User: The target is a response regulator transcription factor from Uliginosibacterium, possibly just one domain of it.

Target sequence: MGKRILIVDDDSKIASSIEFLLRREGHDVEVVTSASDAIECVEEFWPALAFVATHLPDRDGYELCAALRAIPTEAPPHLVLVSPAVDDAVKARGSAAGADDFVQYPLVTLELLARVRPILEK

Starting minibinder: SEEEEEFKQAVAAYINISEYIEIMEKKLKTMGGKEKKKAKKIIKKEKKFRKELKKEIEEYIEKNFN

Here is the predicted structure of the unmutated complex.
């Protein structure tokens, strides 16, 4: 059995791509499409890793990262922002909001897996 | 169904890989040296994975086609 992974993205193409890759690696994956659903899910699911889209229908992904960081926990999730472009502005804003890493789509699938494996194996 | 959802997810991954390859093959035309060699290796690995996905998708269609 693998780890718990949360995907927060209302773009089903992006979410399904990440979900496929991580389920294929044996992880337990939950997908939600809004920031409010993500907060609700985190409190019951307790993911080790969360992918958060920068654009969500009810809240931007940066605000969601900050909200997730505000939840008291001894085991906070590793937060990865997913964006169509990962430039210095996205990195600065994401880091300030508490994101640990950044992924640009379209994904480089084998590199994505190599990046997240050490996080999930600790 | 769970099998149908797995199929949709595999198709989404296939489309993602195809978009990446298209973008990167265009970028190769302006690259040189070690950067180009690294990019070619990544593209080759992604193409191999996409070929595996294509087989899985085709097998699903053959098994479940009505």
């Amino acid at each position: 059995m693998g780890k718990r992974i949360l995907i927060v993205d209302d773009d089903s193409k992006i979410a399904s791509s990440i979900e496929f890759l991580l389920r294929r690696e044996g992880h337990d994956v939950e997908v939600v499409t809004s920031a409010s659903d993500a907060i609700e899910c985190v409190e019951e699911f307790w993911p080790a890793l969360a992918f958060v889209a920068t654009h969500l229908p009810d809240r931007d992904g940066y605000e969601l990262c900050a909200a997730l960081r505000a939840i008291p926990t001894e085991a906070p999730p590793h937060l990865v922002l997913v964006s169509p472009a990962v430039d210095d502005a996205v990195k600065a804003r994401g880091s300030a909001a508490g994101a640990d890493d950044f992924v640009q789509y379209p994904l480089v699938t084998l590199e994505l897996l190599a990046r997240v494996r050490p996080i999930l194996e600790k | 169904s769970e099998e149908e959802e797995e199929f949709k997810q595999a198709v989404a991954a296939y489309i993602n890989i195809s978009e990446y390859i298209e973008i990167m093959e265009k970028k190769l035309k302006t690259m040189g040296g070690k950067e180009k060699k690294k990019a070619k290796k990544i593209i080759k690995k992604e193409k191999k994975f996409r070929k595996e996905l294509k087989k899985e998708i085709e097998e699903y269609i053959e098994k479940n086609f009505n």

Model: All structures and outcomes here are computed rather than measured, so they remain unverified predictions.

User: Where does the Q9R/I15T/Y20N/L53G variant stand relative to the starting design in binding the target?

Model: It is predicted to fall behind, so the start remains the current lead. In the binder's first helix, R9 trades a hydrogen bond to target E19 for a salt bridge, but sits near the like charge of target R23. N20 loses target V108, and T15 only grazes target K13. In the second helix, G53 gives up most of leucine's packing against target F20. Binder N16 also loses its hydrogen bond to the target's L107 backbone. Any of these could contribute.

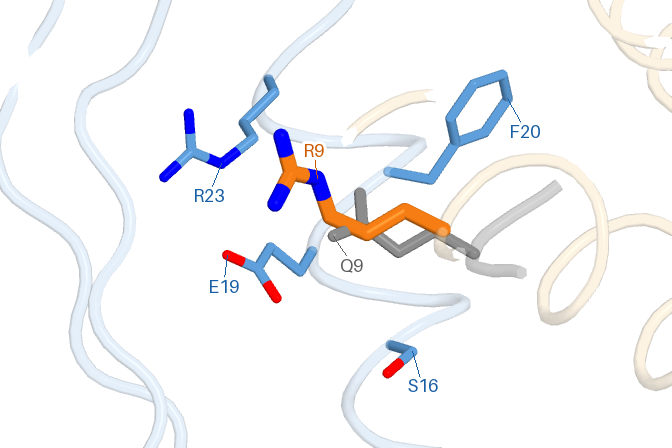
Q9R is shown with target S16, E19, F20 and R23, with the old side chain gray, the new one orange and target residues blue. In every panel, a dashed line is a polar contact in that particular model; some don't hold up in repeat predictions, and the text doesn't count them.

User: Does Q9L/Y20A leave binding better or worse than in the current lead?

Model: Better, by prediction, and this becomes the current lead. L9 gives up the hydrogen bond to target E19 but keeps packing against S16, E19 and F20, and adds R23. Leucine plausibly suits that ring and the nonpolar stems around it. The smaller A20 still touches target P106, while binder M24 takes over the contact with target V108. Neither mutation can be credited alone.

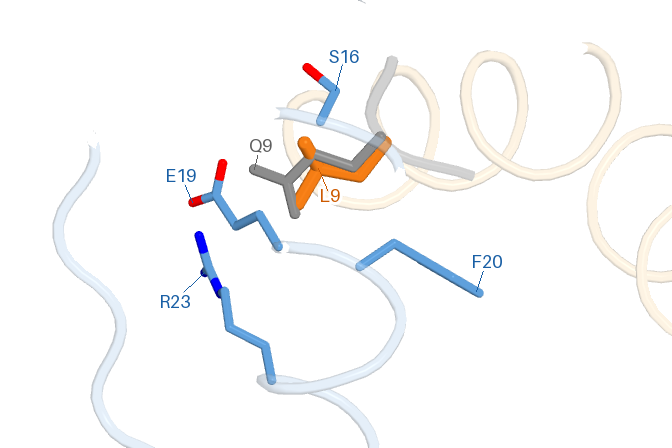
Q9L is shown with target S16, E19, F20 and R23.

User: With E19V/E46D, does the binder become less sticky toward the target?

Model: Yes, far less in the model, which cannot place it reliably. In the current lead, binder E19 forms a salt bridge with target K13 and touches P106. Binder E46, in the second helix, hydrogen-bonds to the target's T109 side chain and the backbone of T109 and L110. Valine cannot form the salt bridge, and aspartate may be too short for those hydrogen bonds.

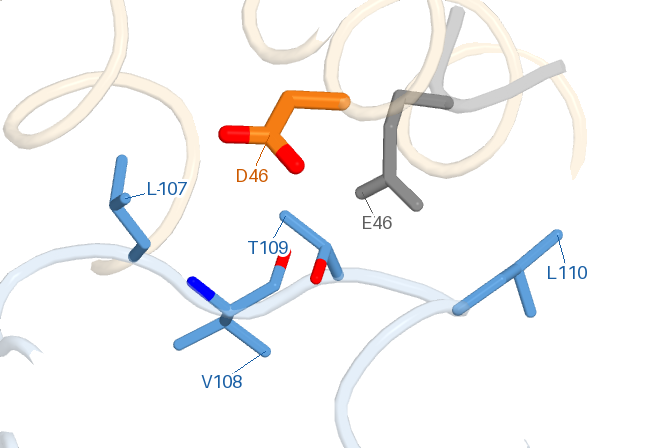
E46D is shown with target L107, V108, T109 and L110.

User: Is binding diminished in the E46Y/E56W variant?

Model: Yes, predicted binding drops sharply, and no dependable complex emerges. Aromatic rings replace both the binder carboxylate that holds the target's backbone and the one that pairs with target R24. Tyrosine probably cannot reproduce the hydrogen bonds of binder E46, though the effects are not separated here.

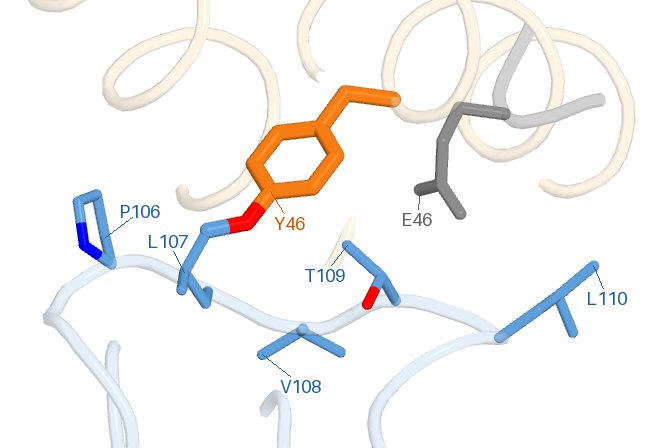
E46Y is shown with target P106, L107, V108, T109 and L110.

User: Where does A13L stand against the current lead?

Model: About level in predicted binding, so it is not kept. Binder A13 touches only target F20, whereas leucine also reaches S17 and L21. There seems to be room for a larger hydrophobic side chain, but the extra contact brings no clear gain.

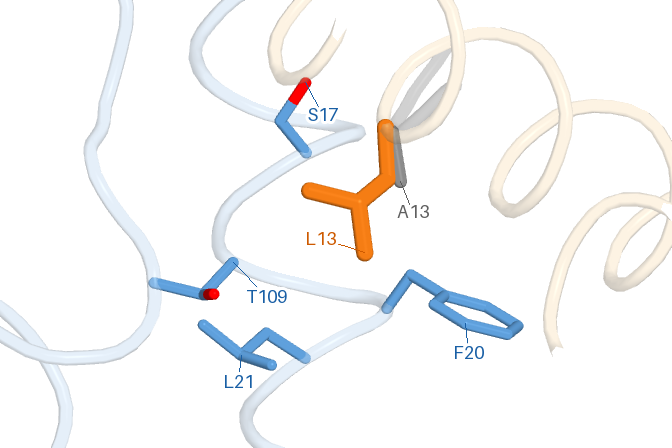
A13L is shown with target S17, F20, L21 and T109.

User: Is binding better or worse with A20I/E56Y?

Model: Much worse in the prediction, with the binder's placement left uncertain. Binder A20 lies against target P106, where a branched isoleucine might crowd the loop, although the starting tyrosine is accommodated there. E56Y also removes the charge that pairs with target R24, so the cause is unresolved.

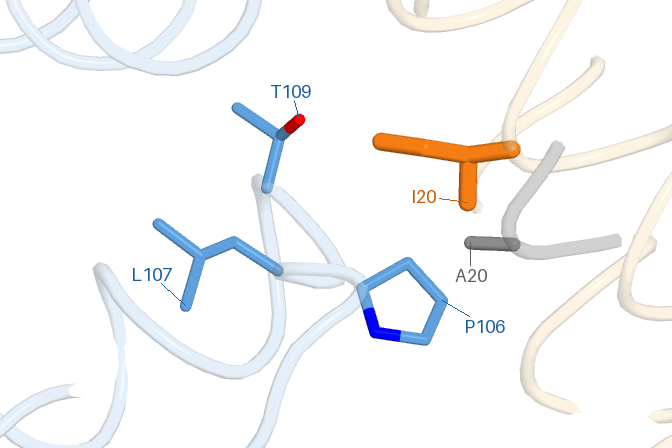
A20I is shown with target P106, L107 and T109.

User: Does L9F make the binder less sticky?

Model: Yes, it is predicted to be far less sticky, with no convincing bound arrangement. Binder L9 nestles among target S16, E19, F20 and R23. Phenylalanine is also hydrophobic, so shape is the likely problem: a broad, rigid ring may not fit where leucine does.

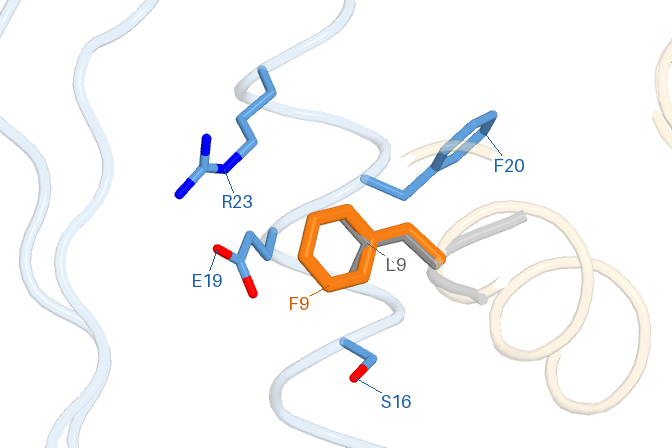
L9F is shown with target S16, E19, F20 and R23.

User: Is binding diminished with A20G/E46L?

Model: Yes, the computed loss is large, and the model settles on no trustworthy complex. Glycine removes the methyl group resting on target P106 and may loosen the binder's helix. Leucine's side chain cannot make the hydrogen bonds that binder E46 forms with target T109 and L110. Either could be responsible.

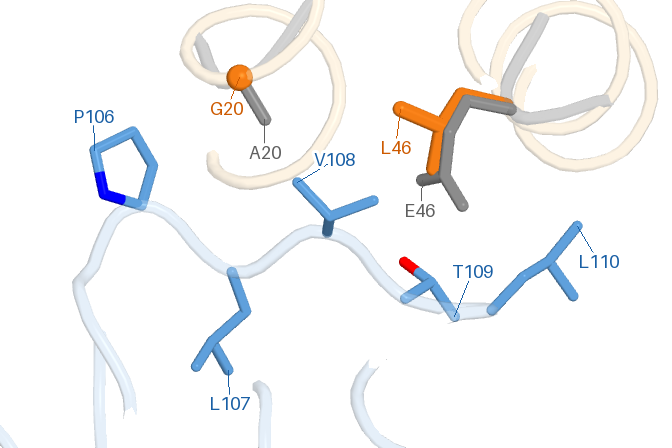
E46L and A20G are shown with target P106, L107, V108, T109 and L110, with the variant laid onto the earlier design's pose.

User: How does A13D/M24F compare with the current lead?

Model: It is predicted to be far behind, without a reliable docking position. Aspartate puts a charge where binder A13 meets the ring of target F20, which is probably costly to bury. Phenylalanine may also fit against target V108 less easily than the flexible binder M24.

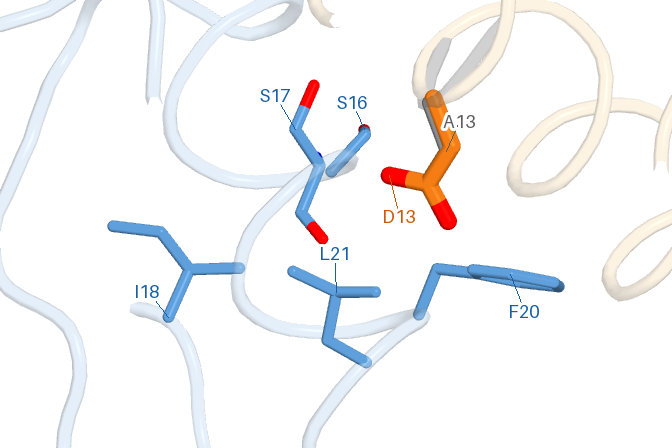
A13D is shown with target S16, S17, I18, F20 and L21, with the variant laid onto the earlier design's pose.

User: Does A13L/I15D/L53V/E59D leave binding better or worse?

Model: Better, according to the model, and all four mutations carry forward in the new lead. L13 again reaches target S17, F20 and L21, while V53 lacks leucine's contact with F20. Neither D15 nor D59 touches the target consistently. Elsewhere, binder I17 meets target T109, binder F49 meets target R24, and binder E52 forms a salt bridge with that arginine. Since A13L alone is about neutral, the gain seems to need at least one of the other mutations.

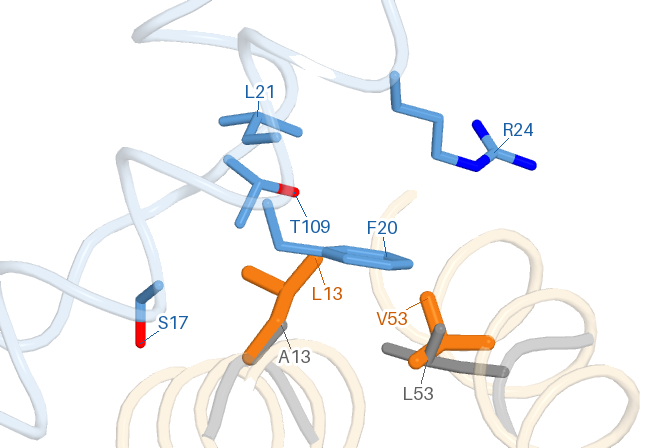
A13L and L53V are shown with target S17, F20, L21, R24 and T109.

User: With A12P, does the binder become less sticky?

Model: No, it is predicted to become stickier, and this is now the current lead. Binder A12 touches target S16 and makes a backbone hydrogen bond to S17. Proline lacks that bond but rests against both K13 and S16 of the target. Binder F49 and E52 also let go of target R24. The ring may fit this surface more snugly, though proline usually strains a helix and the contacts alone do not explain the gain.

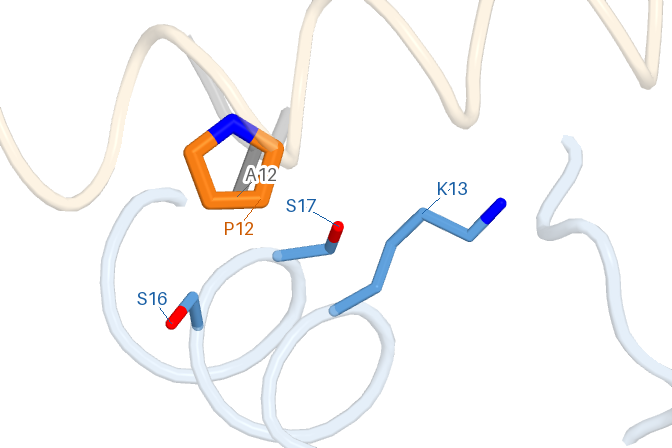
A12P is shown with target K13, S16 and S17.

User: Is binding diminished in E56F/F65L?

Model: No, it is predicted to be essentially undiminished, and the current lead stays. F56 loses the salt bridge to target R24 without finding another steady contact, and binder position 65 is off the interface either way. That salt bridge therefore looks dispensable here, hinting that the partner mutations matter more in the earlier E56W and E56Y variants.

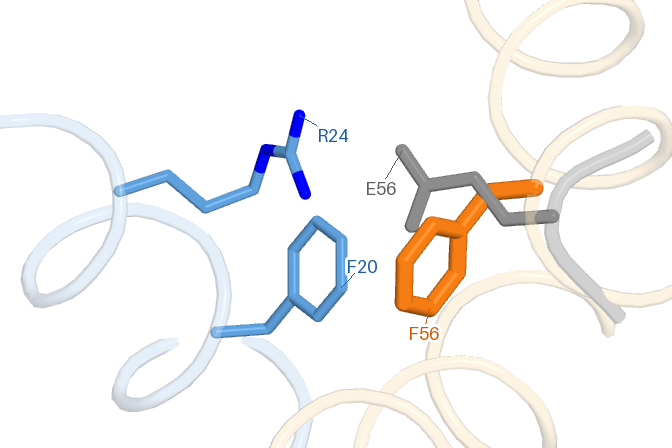
E56F is shown with target F20 and R24.

User: Where does F7Y stand?

Model: Level with the current lead in the prediction, and not adopted. Binder position 7, in the first helix, makes no lasting target contact with either ring, so the added hydroxyl has no evident partner there.

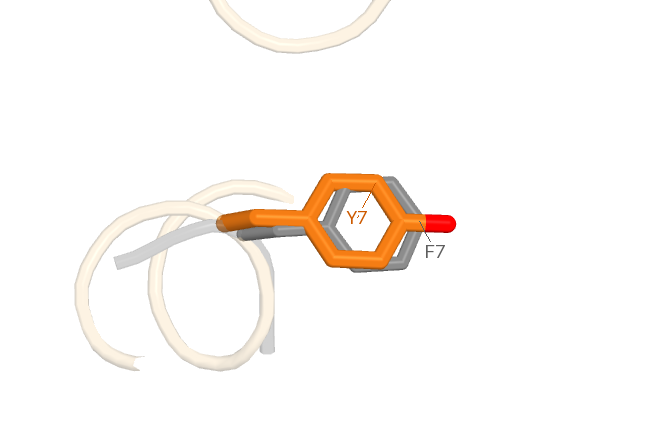
F7Y is shown, with no target residue close enough to be drawn.

User: Is F65L by itself better or worse?

Model: Neither; computed binding looks about equal, and the current lead is unchanged. At this end of the binder's second helix, neither phenylalanine nor leucine engages the target.

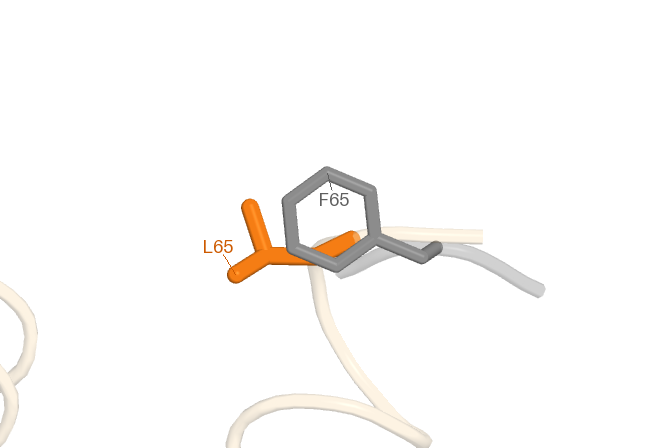
F65L is shown, with no target residue near enough to appear.

User: Does L13E make the binder less sticky?

Model: Yes, less sticky in the model. Binder L13 lies against target S17 and F20. Glutamate keeps those contacts, reaches L21 and hydrogen-bonds to target S17 and T109, while binder I17 loses T109. The new bonds apparently do not repay the cost of stripping water from a charge beside hydrophobic F20 and L21.

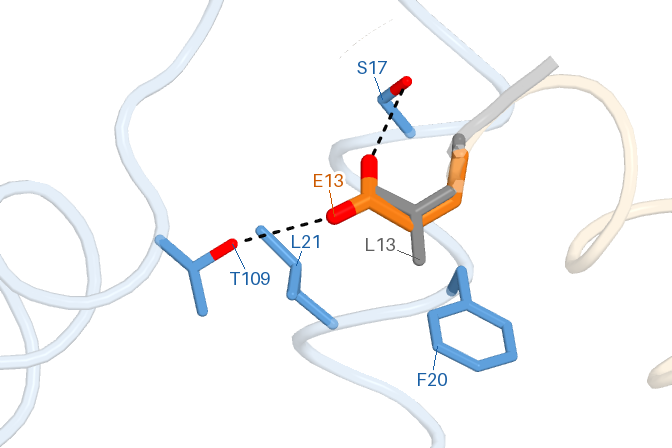
L13E is shown with target S17, F20, L21 and T109.

User: Is binding diminished with L13Q/N16M?

Model: Yes, greatly, by prediction. Q13 hydrogen-bonds to target S17 but again brings a polar group beside F20 and L21. Binder N16 hydrogen-bonds to the target's L107 backbone, whereas methionine loses that bond and lies against target K13, I14, S17, Y105 and P106. Broader packing may be a poor substitute for a specific bond, though both mutations could contribute.

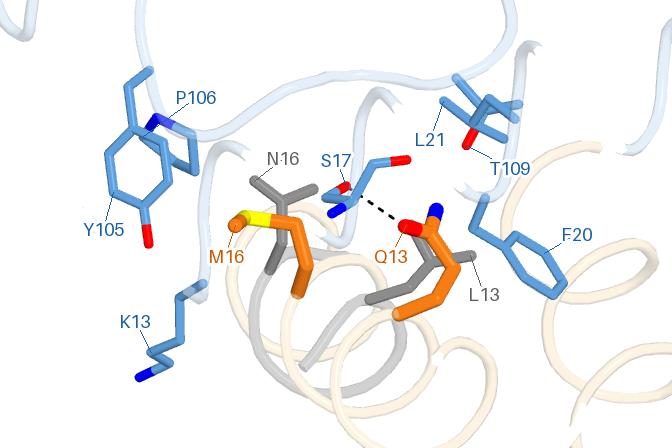
N16M and L13Q are shown with target K13, S17, F20, L21, Y105, P106 and T109.

User: Where does A10G/E19S/F49L/E56D stand?

Model: Far behind the current lead in predicted binding. G10 hardly reaches target F20, which alanine rests against. S19 keeps target P106 but loses the salt bridge to K13, and L49 keeps target T109 but loses L21. D56 preserves the salt bridge to target R24. Several small losses may add up, and glycine may also weaken the helix.

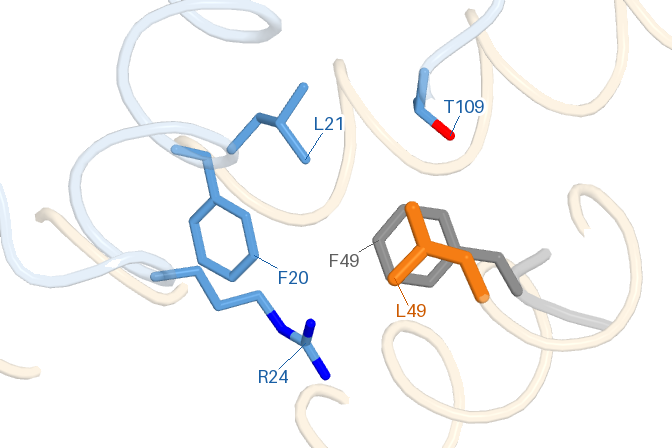
F49L is shown with target F20, L21, R24 and T109.

User: Does L13I/F49L leave binding better or worse?

Model: Worse, as modelled. I13 keeps leucine's contacts with target S17 and F20 and adds L21, while L49 again falls short of target L21. That recurring loss suggests the binder benefits from phenylalanine's reach, although isoleucine's branching could also matter.

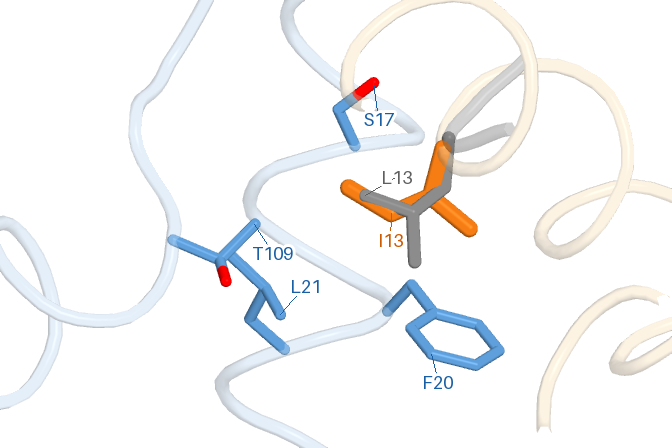
L13I is shown with target S17, F20, L21 and T109.

User: With E46H, does the binder become less sticky?

Model: Yes, far less by prediction, and the model finds no credible binding mode. This mutation isolates binder E46, which touches target V108 and hydrogen-bonds to T109 and L110. Histidine is polar, but probably cannot match a carboxylate accepting several hydrogen bonds at once. That reading also fits the aspartate, tyrosine and leucine variants, which lack either the reach or the chemistry.

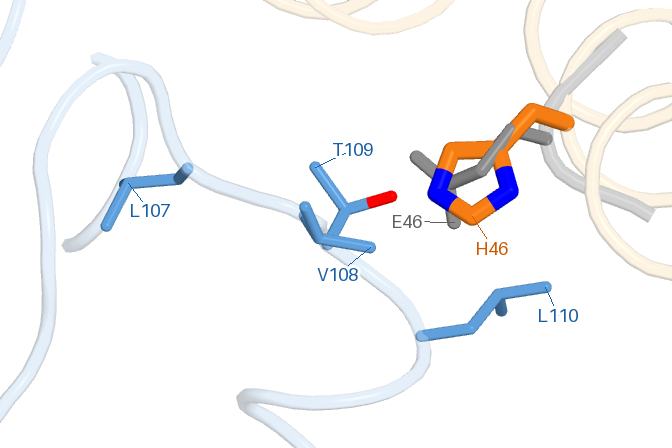
E46H is shown with target L107, V108, T109 and L110.

User: Which design is best overall, and what does this target want from a binder?

Model: The best carries Q9L/A12P/A13L/I15D/Y20A/L53V/E59D. It is predicted to bind far better than the start, with a confidently modelled interface.

Final sequence: SEEEEEFKLAVPLYDNISEAIEIMEKKLKTMGGKEKKKAKKIIKKEKKFRKEVKKEIEDYIEKNFN

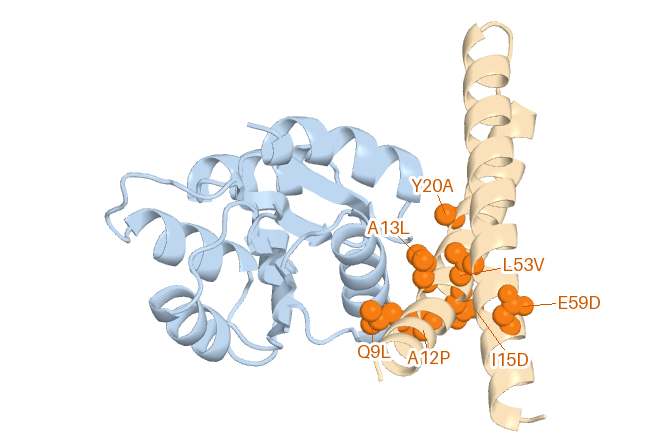
The whole final complex is shown, with the target pale blue, the binder pale orange and side chains that differ from the start as orange spheres.

The predictions favor hydrophobic packing around target F20 and L21, supplied by binder L9, A10, L13 and F49, with binder P12 against target K13 and S16. They also favor precise hydrogen bonds to the target's backbone. Glutamate at binder position 46 is the clearest requirement, holding target T109 and L110. Binder N16, bonded to target L107, and binder E19, paired with target K13, look worth keeping, though neither is changed alone. Binder A20 and M24 cover target P106 and V108.

The predictions argue against replacing binder E46, putting phenylalanine at position 9 or burying a charge at position 13, and less directly against shrinking F49 or introducing glycine at the interface. Binder positions 7 and 65 tolerate the mutations tried, and the salt bridge from binder E56 to target R24 appears optional.